Student: The target is the C-terminal domain-containing type II secretion protein GspB from Betaproteobacteria: MPTFSELPVPIQQEIPSLSISAHAYSPVPRERLVGINDRVLREGAEAAPGLVLEQITPEGMIMSYKGYRFRRGVR

The starting binder is a nanobody: QVQLQESGGGLVQAGGSLRLSCAASGRTLSISIYGWFRQAPGKEREFVTAIDVSDGSTNYADSVKGRFTISRDNAKNTAYLQMNSLKPEDTAVYYCAGIDFGRFTTRGGKLYWGQGTQVTVSS

Where do they meet?

Tutor: The site spans target strand residues S21 to A24, L33, G35 and R39 to L41, neighbouring loops, and a helix bearing R30 and E31. All structures and binding effects here are predicted, not measured. Numbering is sequential along each chain, with no antibody scheme.

The binder's CDR3 runs alongside the target, with R107, G109 and L111 hydrogen bonding backbone to backbone with target R42, V40 and D38, respectively. In CDR2, D52 and D55 form salt bridges with target R30. Framework residues F37 and W113 rest on target A22, F47 on target A24, and E44 on target R75. Each variant is made from the template, meaning the best design so far.

Student: Is N59→K with I99→H and T106→W predicted to improve on the template?

Tutor: No, it is a large step backward. In the template, N59 hydrogen bonds to the backbone of target Y25, I99 lies against target V40, and T106 has no steady partner. The variant has no reliable pose, so no single edit can be blamed.

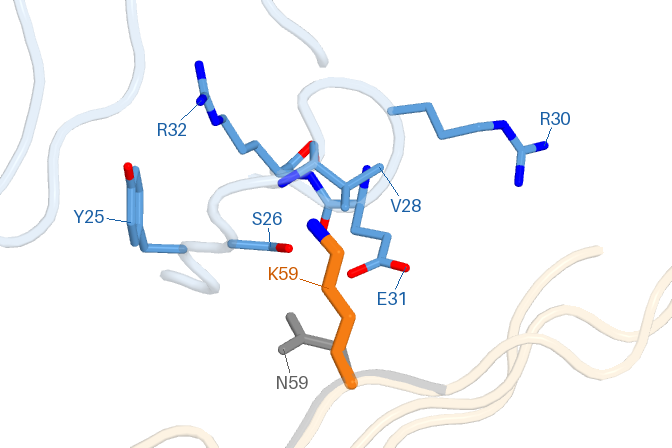
N59→K overlaid on the template's pose near target Y25, R30 and E31, with the old side chain gray, the new orange and the target blue. Throughout, dashed lines are the polar contacts of just the one model drawn; the text counts only contacts that most of the models share.

Student: Would G109→M hurt the binder's grip?

Tutor: Yes, predicted binding weakens sharply. G109 pairs with the backbone of target V40, while the methionine variant cannot be placed with confidence. Glycine has no side chain, and such a close approach probably leaves little room for one.

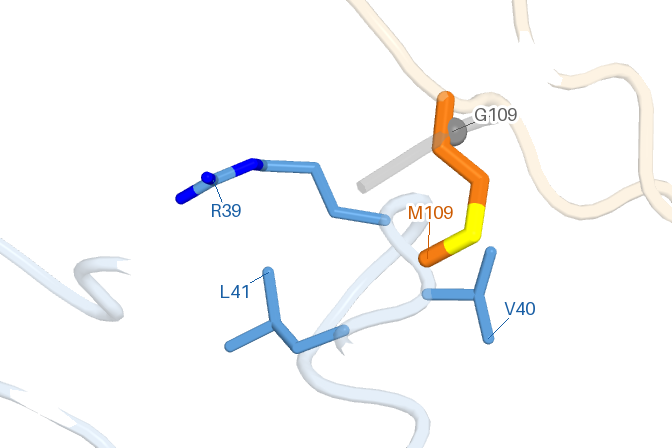
G109→M overlaid on the template's pose beside target R39, V40 and L41.

Student: Do R107→N, G108→V and G109→Y together weaken or strengthen binding?

Tutor: They greatly weaken it in the prediction. The original stretch follows the target from V40 to A45, and the variant finds no dependable fit. Tyrosine at 109 may crowd the backbone pairing, though its effect is not isolated.

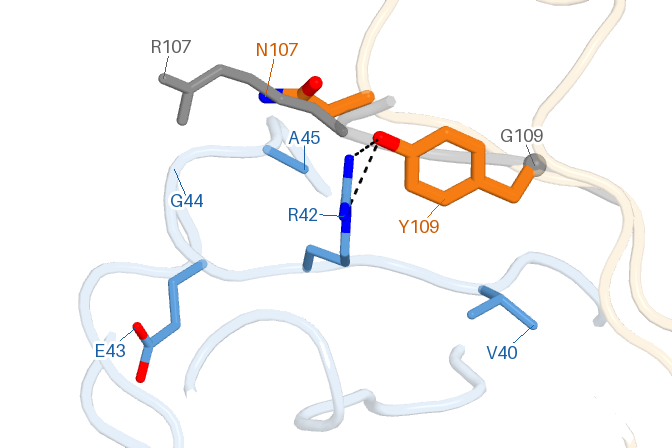
R107→N and G109→Y with target V40 and R42 to A45.

Student: Is N59→L with F101→L and L111→I better, worse or a tie?

Tutor: Worse, as modelled. L59 rests on target S26, but its side chain cannot replace the hydrogen bond to target Y25. L101 only grazes target V40 and R42, where phenylalanine packs, and I111 loses the backbone bond to target D38. The salt bridges to target R30 also vanish, suggesting a broadly loosened interface.

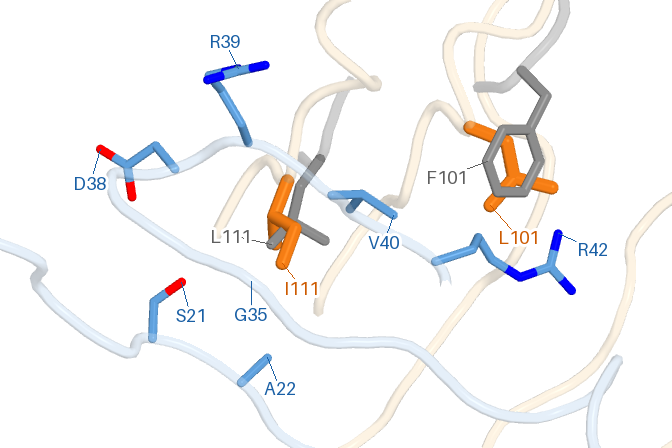
L111→I and F101→L with target A22, D38, V40 and R42.

Student: Is F101→W with G108→Q and G109→L expected to be an improvement?

Tutor: No, a major setback. The template has F101 against target V40 and R42, and G108 brushing target V40 and L41, but the variant's position is uncertain. Losing G109 is again a plausible cause, which leaves the other edits unjudged.

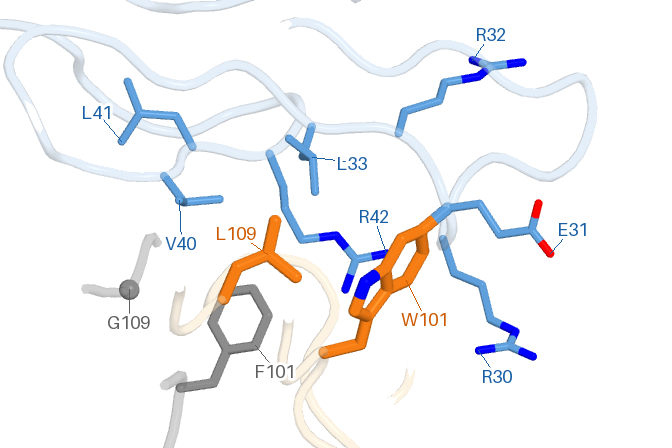
G109→L and F101→W with target L33 and V40 to R42.

Student: Would D52→E loosen the binder's hold?

Tutor: No, predicted binding holds about steady. The longer acid bridges to target R42 instead of R30, while binder N59 loses its bond to target Y25. Trading one arginine partner for another may preserve the balance. The template keeps D52.

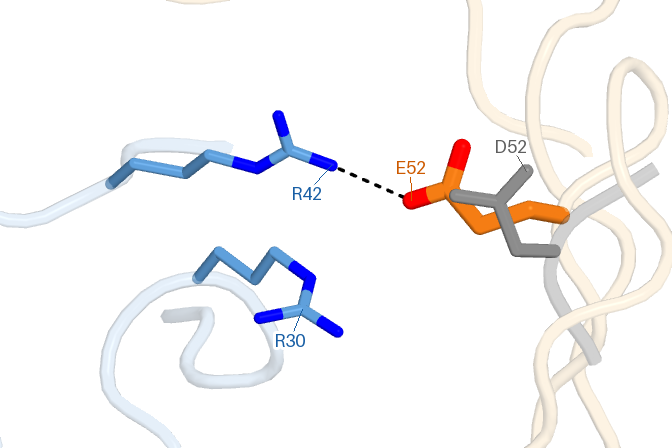
D52→E with target R30 and R42.

Student: Does R107→Q weaken or strengthen binding?

Tutor: Neither; the prediction is about level, and R107 stays. Arginine bonds to the backbone of target R42 and E43 and lies over target G44 and A45. Glutamine instead uses its backbone to bond to target R39, so this part of the loop seems adaptable.

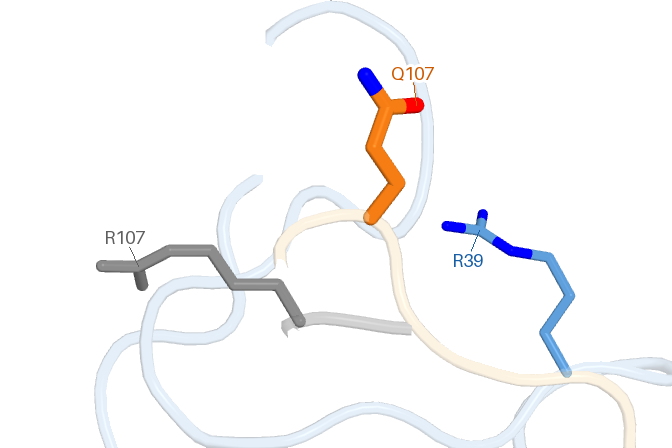
R107→Q near target R39, with the old binder overlaid on the new pose.

Student: Better, worse or tie for G108→A, G109→L and K110→E?

Tutor: Predicted to be far worse, with no credible pose. Leucine adds bulk where G109 meets target V40, and glutamate reverses the charge that lets K110 form a salt bridge with target D38. Either could be costly.

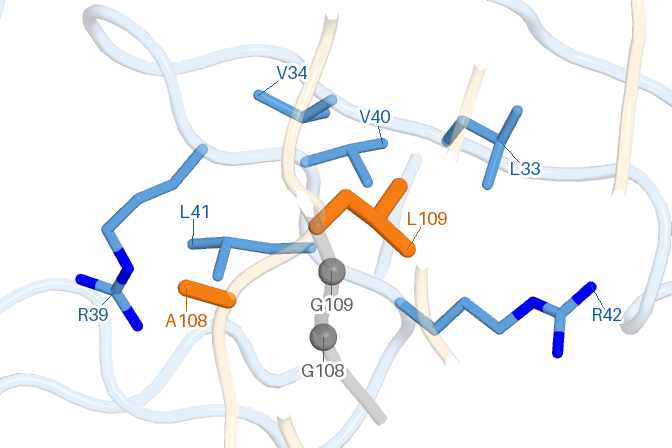
G109→L and G108→A overlaid on the template's pose near target R39 to R42.

Student: Does D52→R with G108→R and L111→A improve on the template?

Tutor: No, computed binding falls steeply, and the binder has no settled placement. D52's attraction to target R30 could turn into repulsion, R108 adds positive charge near target R39, and alanine shrinks the residue paired with target D38. These possible causes cannot be separated.

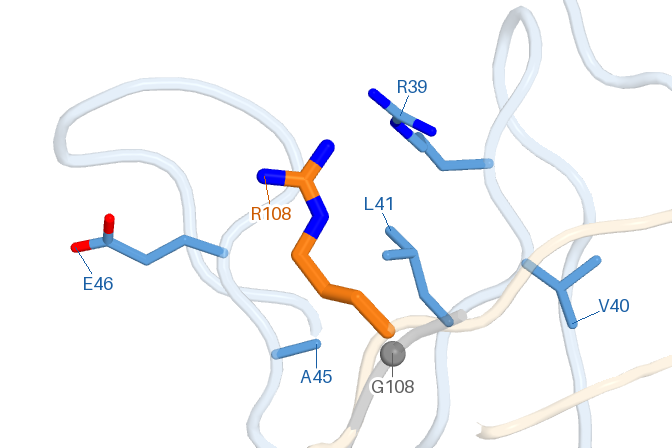
G108→R with target R39, L41, A45 and E46.

Student: Would L111→R alone hurt the grip?

Tutor: Yes, it is predicted to weaken binding severely. L111 bonds to target D38 through its backbone, which arginine could also offer, yet no trustworthy pose emerges. The side chain therefore seems to matter, perhaps because a long, charged one fits poorly near target A22 and V40.

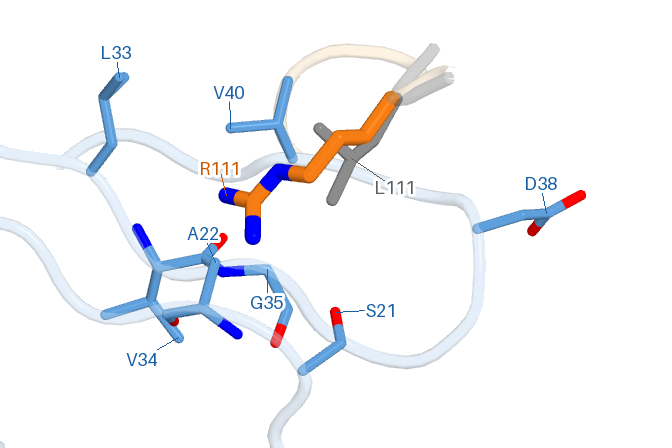
L111→R overlaid on the template's pose near target A22, G35, D38 and V40.

Student: Do I99→V, F101→W and T106→P weaken or strengthen binding?

Tutor: They strengthen predicted binding, and all three enter the template. V99 keeps the contact with target V40, while W101 covers target L41 as well as V40 and R42. P106 gains a backbone bond with target E46, where threonine has no lasting contact. A broader ring and a stiffer loop may both help, but the credit belongs to the set.

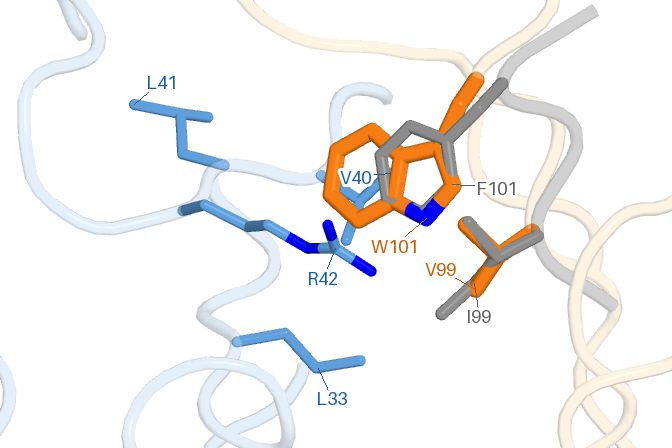
F101→W and I99→V with target L33 and V40 to R42.

Student: How would you tag G108→V: better, worse or tie?

Tutor: Better in the prediction, so V108 joins the template. Like glycine, it only brushes target V40 and A45, adding a light touch on target R39. Its neighbours change more: binder P106 and R107 give up backbone bonds to target E46 and R39, respectively, and both bond to target R42. Valine favors an extended backbone, so it may work by shaping the loop.

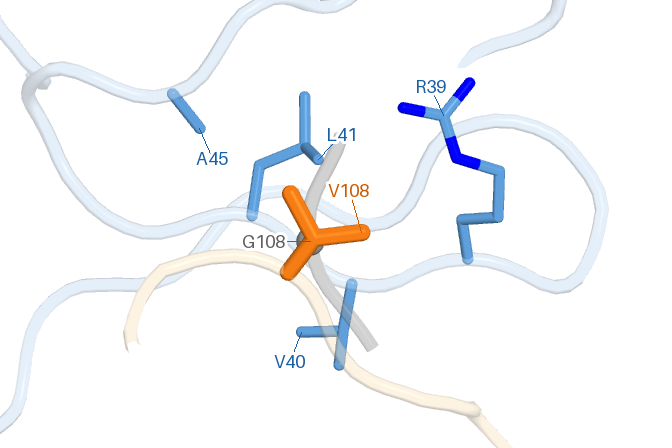
G108→V with target R39, V40, L41 and A45.

Student: Is N59→D predicted to be an improvement?

Tutor: No, a large step backward. The hydrogen bond to target Y25 gives way to a negative charge close to target E31. Since the D52→E variant loses that bond without evident cost, repulsion is the likelier explanation here.

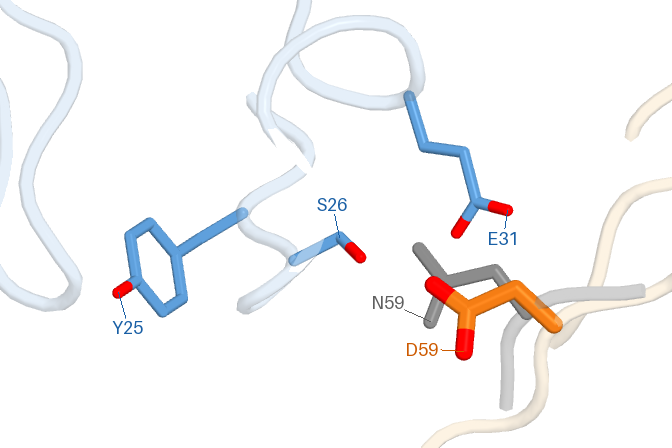
N59→D with target Y25, S26 and E31.

Student: Would T28→G, I33→L and S57→R hurt the binder's hold?

Tutor: No, binding is expected to stay about the same, and the template stands. Binder position 28 makes no regular contact either way, and the new leucine just reaches target L33. Where S57 skims target R30 and E31, arginine forms a salt bridge with E31 but sits near the positive R30, so the effects may cancel.

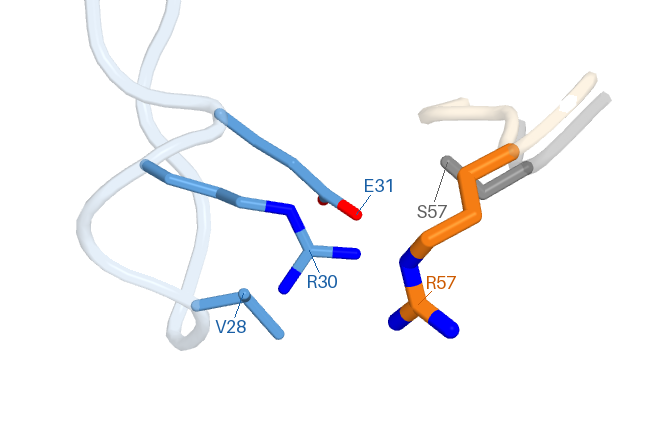
S57→R with target V28, R30 and E31.

Student: Does W101→Y with R107→Y and K110→N weaken or strengthen binding?

Tutor: It weakens modelled binding greatly. Y101 hydrogen bonds to target R42 but lacks tryptophan's packing against target L33 and L41. Y107 keeps the backbone bond to target R42 while covering less of that loop, and N110 loses the salt bridge to target D38. The new bond apparently cannot repay these losses.

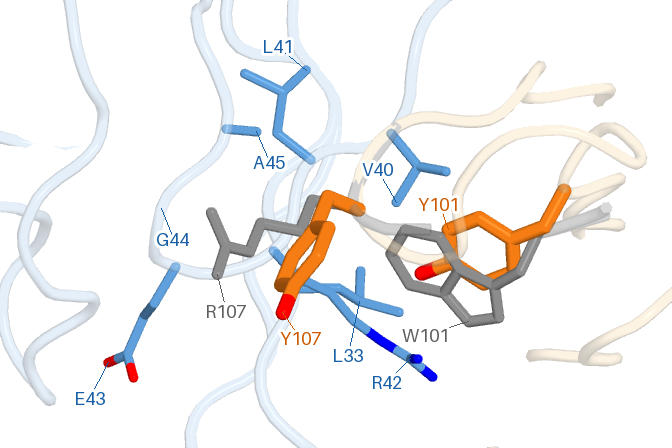
R107→Y and W101→Y with target L33 and V40 to A45.

Student: Which tag fits D52→K, R107→T and L111→Y: better, worse or tie?

Tutor: Worse, by a wide predicted margin. The edits remove an acid that pairs with target R30 and alter residues bonded to target R42 and D38. Tyrosine may be too bulky at 111, but without a reliable pose that remains a guess.

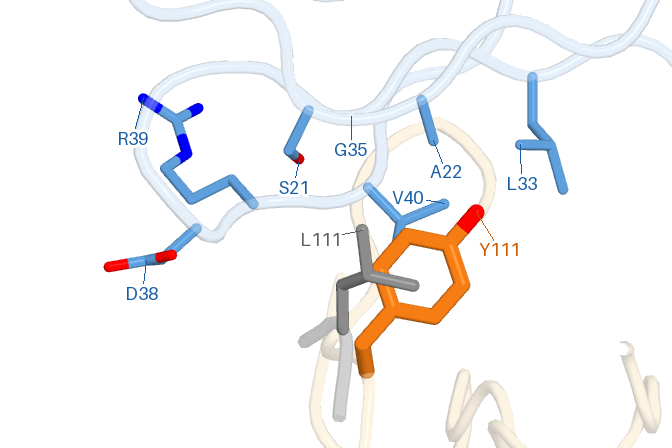
L111→Y with target A22, G35, D38 and V40.

Student: Is I33→L by itself predicted to beat the template?

Tutor: No, it is roughly equal and is not kept. Neither side chain at this CDR1 position consistently reaches the target. Binder W113 gains contact with target S21, with no clear benefit.

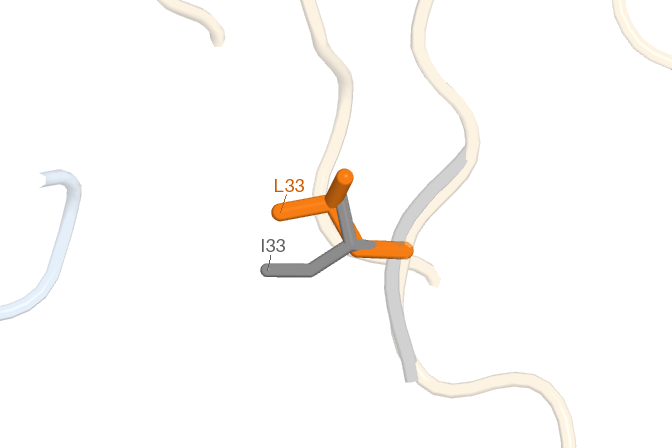
I33→L, with no target residue close enough to draw.

Student: Would D55→Q, W101→Y and V108→W hurt the grip?

Tutor: Yes, computed binding is much weaker. Neutral Q55 loses the salt bridge to target R30. Y101 bonds to target R42 but gives up packing on target L33, V40 and L41. Although W108 settles against target R39 and L41, binder P106 loses its bond to target R42. The added packing seems too little to compensate.

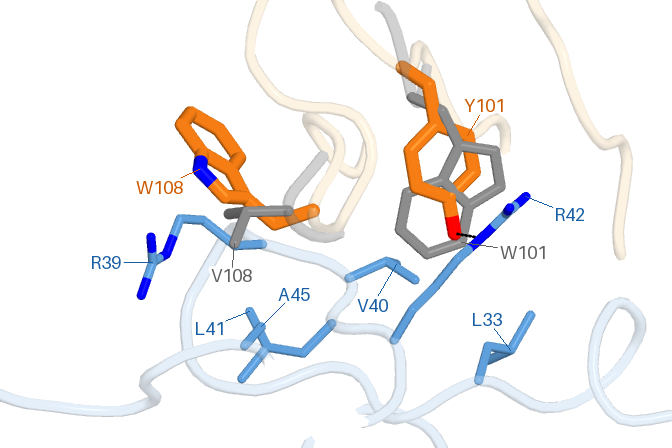
W101→Y and V108→W with target L33, R39 to R42 and A45.

Student: Do R107→K, G109→H and L111→R weaken or strengthen binding?

Tutor: They weaken it drastically in the prediction. These positions pair with the backbone of target R42, V40 and D38, and the variant has no convincing pose. That fits the earlier costs of replacing G109 or introducing R111 alone.

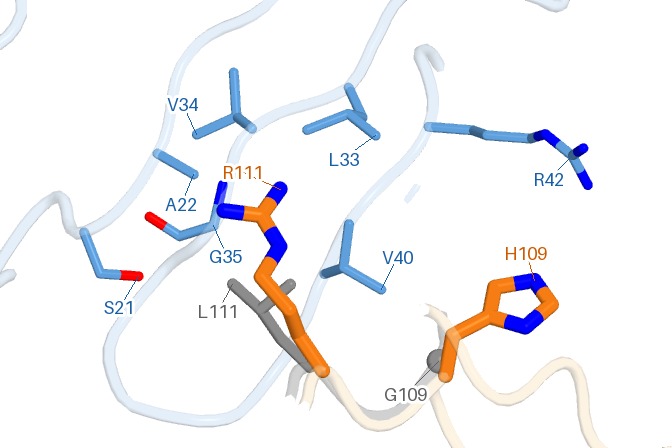
L111→R and G109→H overlaid on the template's pose near target A22, G35, V40 and R42.

Student: Which design comes out best overall?

Tutor: The template carrying I99→V, F101→W, T106→P and G108→V, which has a confidently modelled interface and is predicted to bind far better than the start: QVQLQESGGGLVQAGGSLRLSCAASGRTLSISIYGWFRQAPGKEREFVTAIDVSDGSTNYADSVKGRFTISRDNAKNTAYLQMNSLKPEDTAVYYCAGVDWGRFTPRVGKLYWGQGTQVTVSS

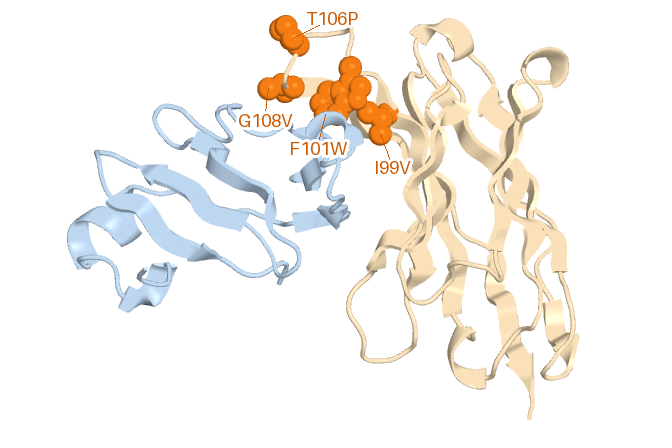
The final complex, with the target pale blue, the binder pale orange and the changed side chains as orange spheres.

Student: What does this target want from a binder?

Tutor: The predictions favor a CDR3 that pairs its backbone with target D38, V40 and R42. That goes with glycine at binder position 109, leucine at 111 and valine at 108, while 107 accepts arginine or glutamine. They also favor a broad tryptophan ring at 101 over target L33 and V40 to R42, together with V99 and P106, though these three are supported only as a group.

Around that core, the favored design keeps a positive K110 facing target D38, acids at 52 and 55 facing target R30, and a neutral, polar N59. Its framework aromatics cover target A22 and A24, although no variant tests them. The clearest things to avoid are bulk at binder position 109, arginine at 111 and negative charge at 59. Combined edits also caution against shrinking the ring at 101 or removing the charges that complement the target.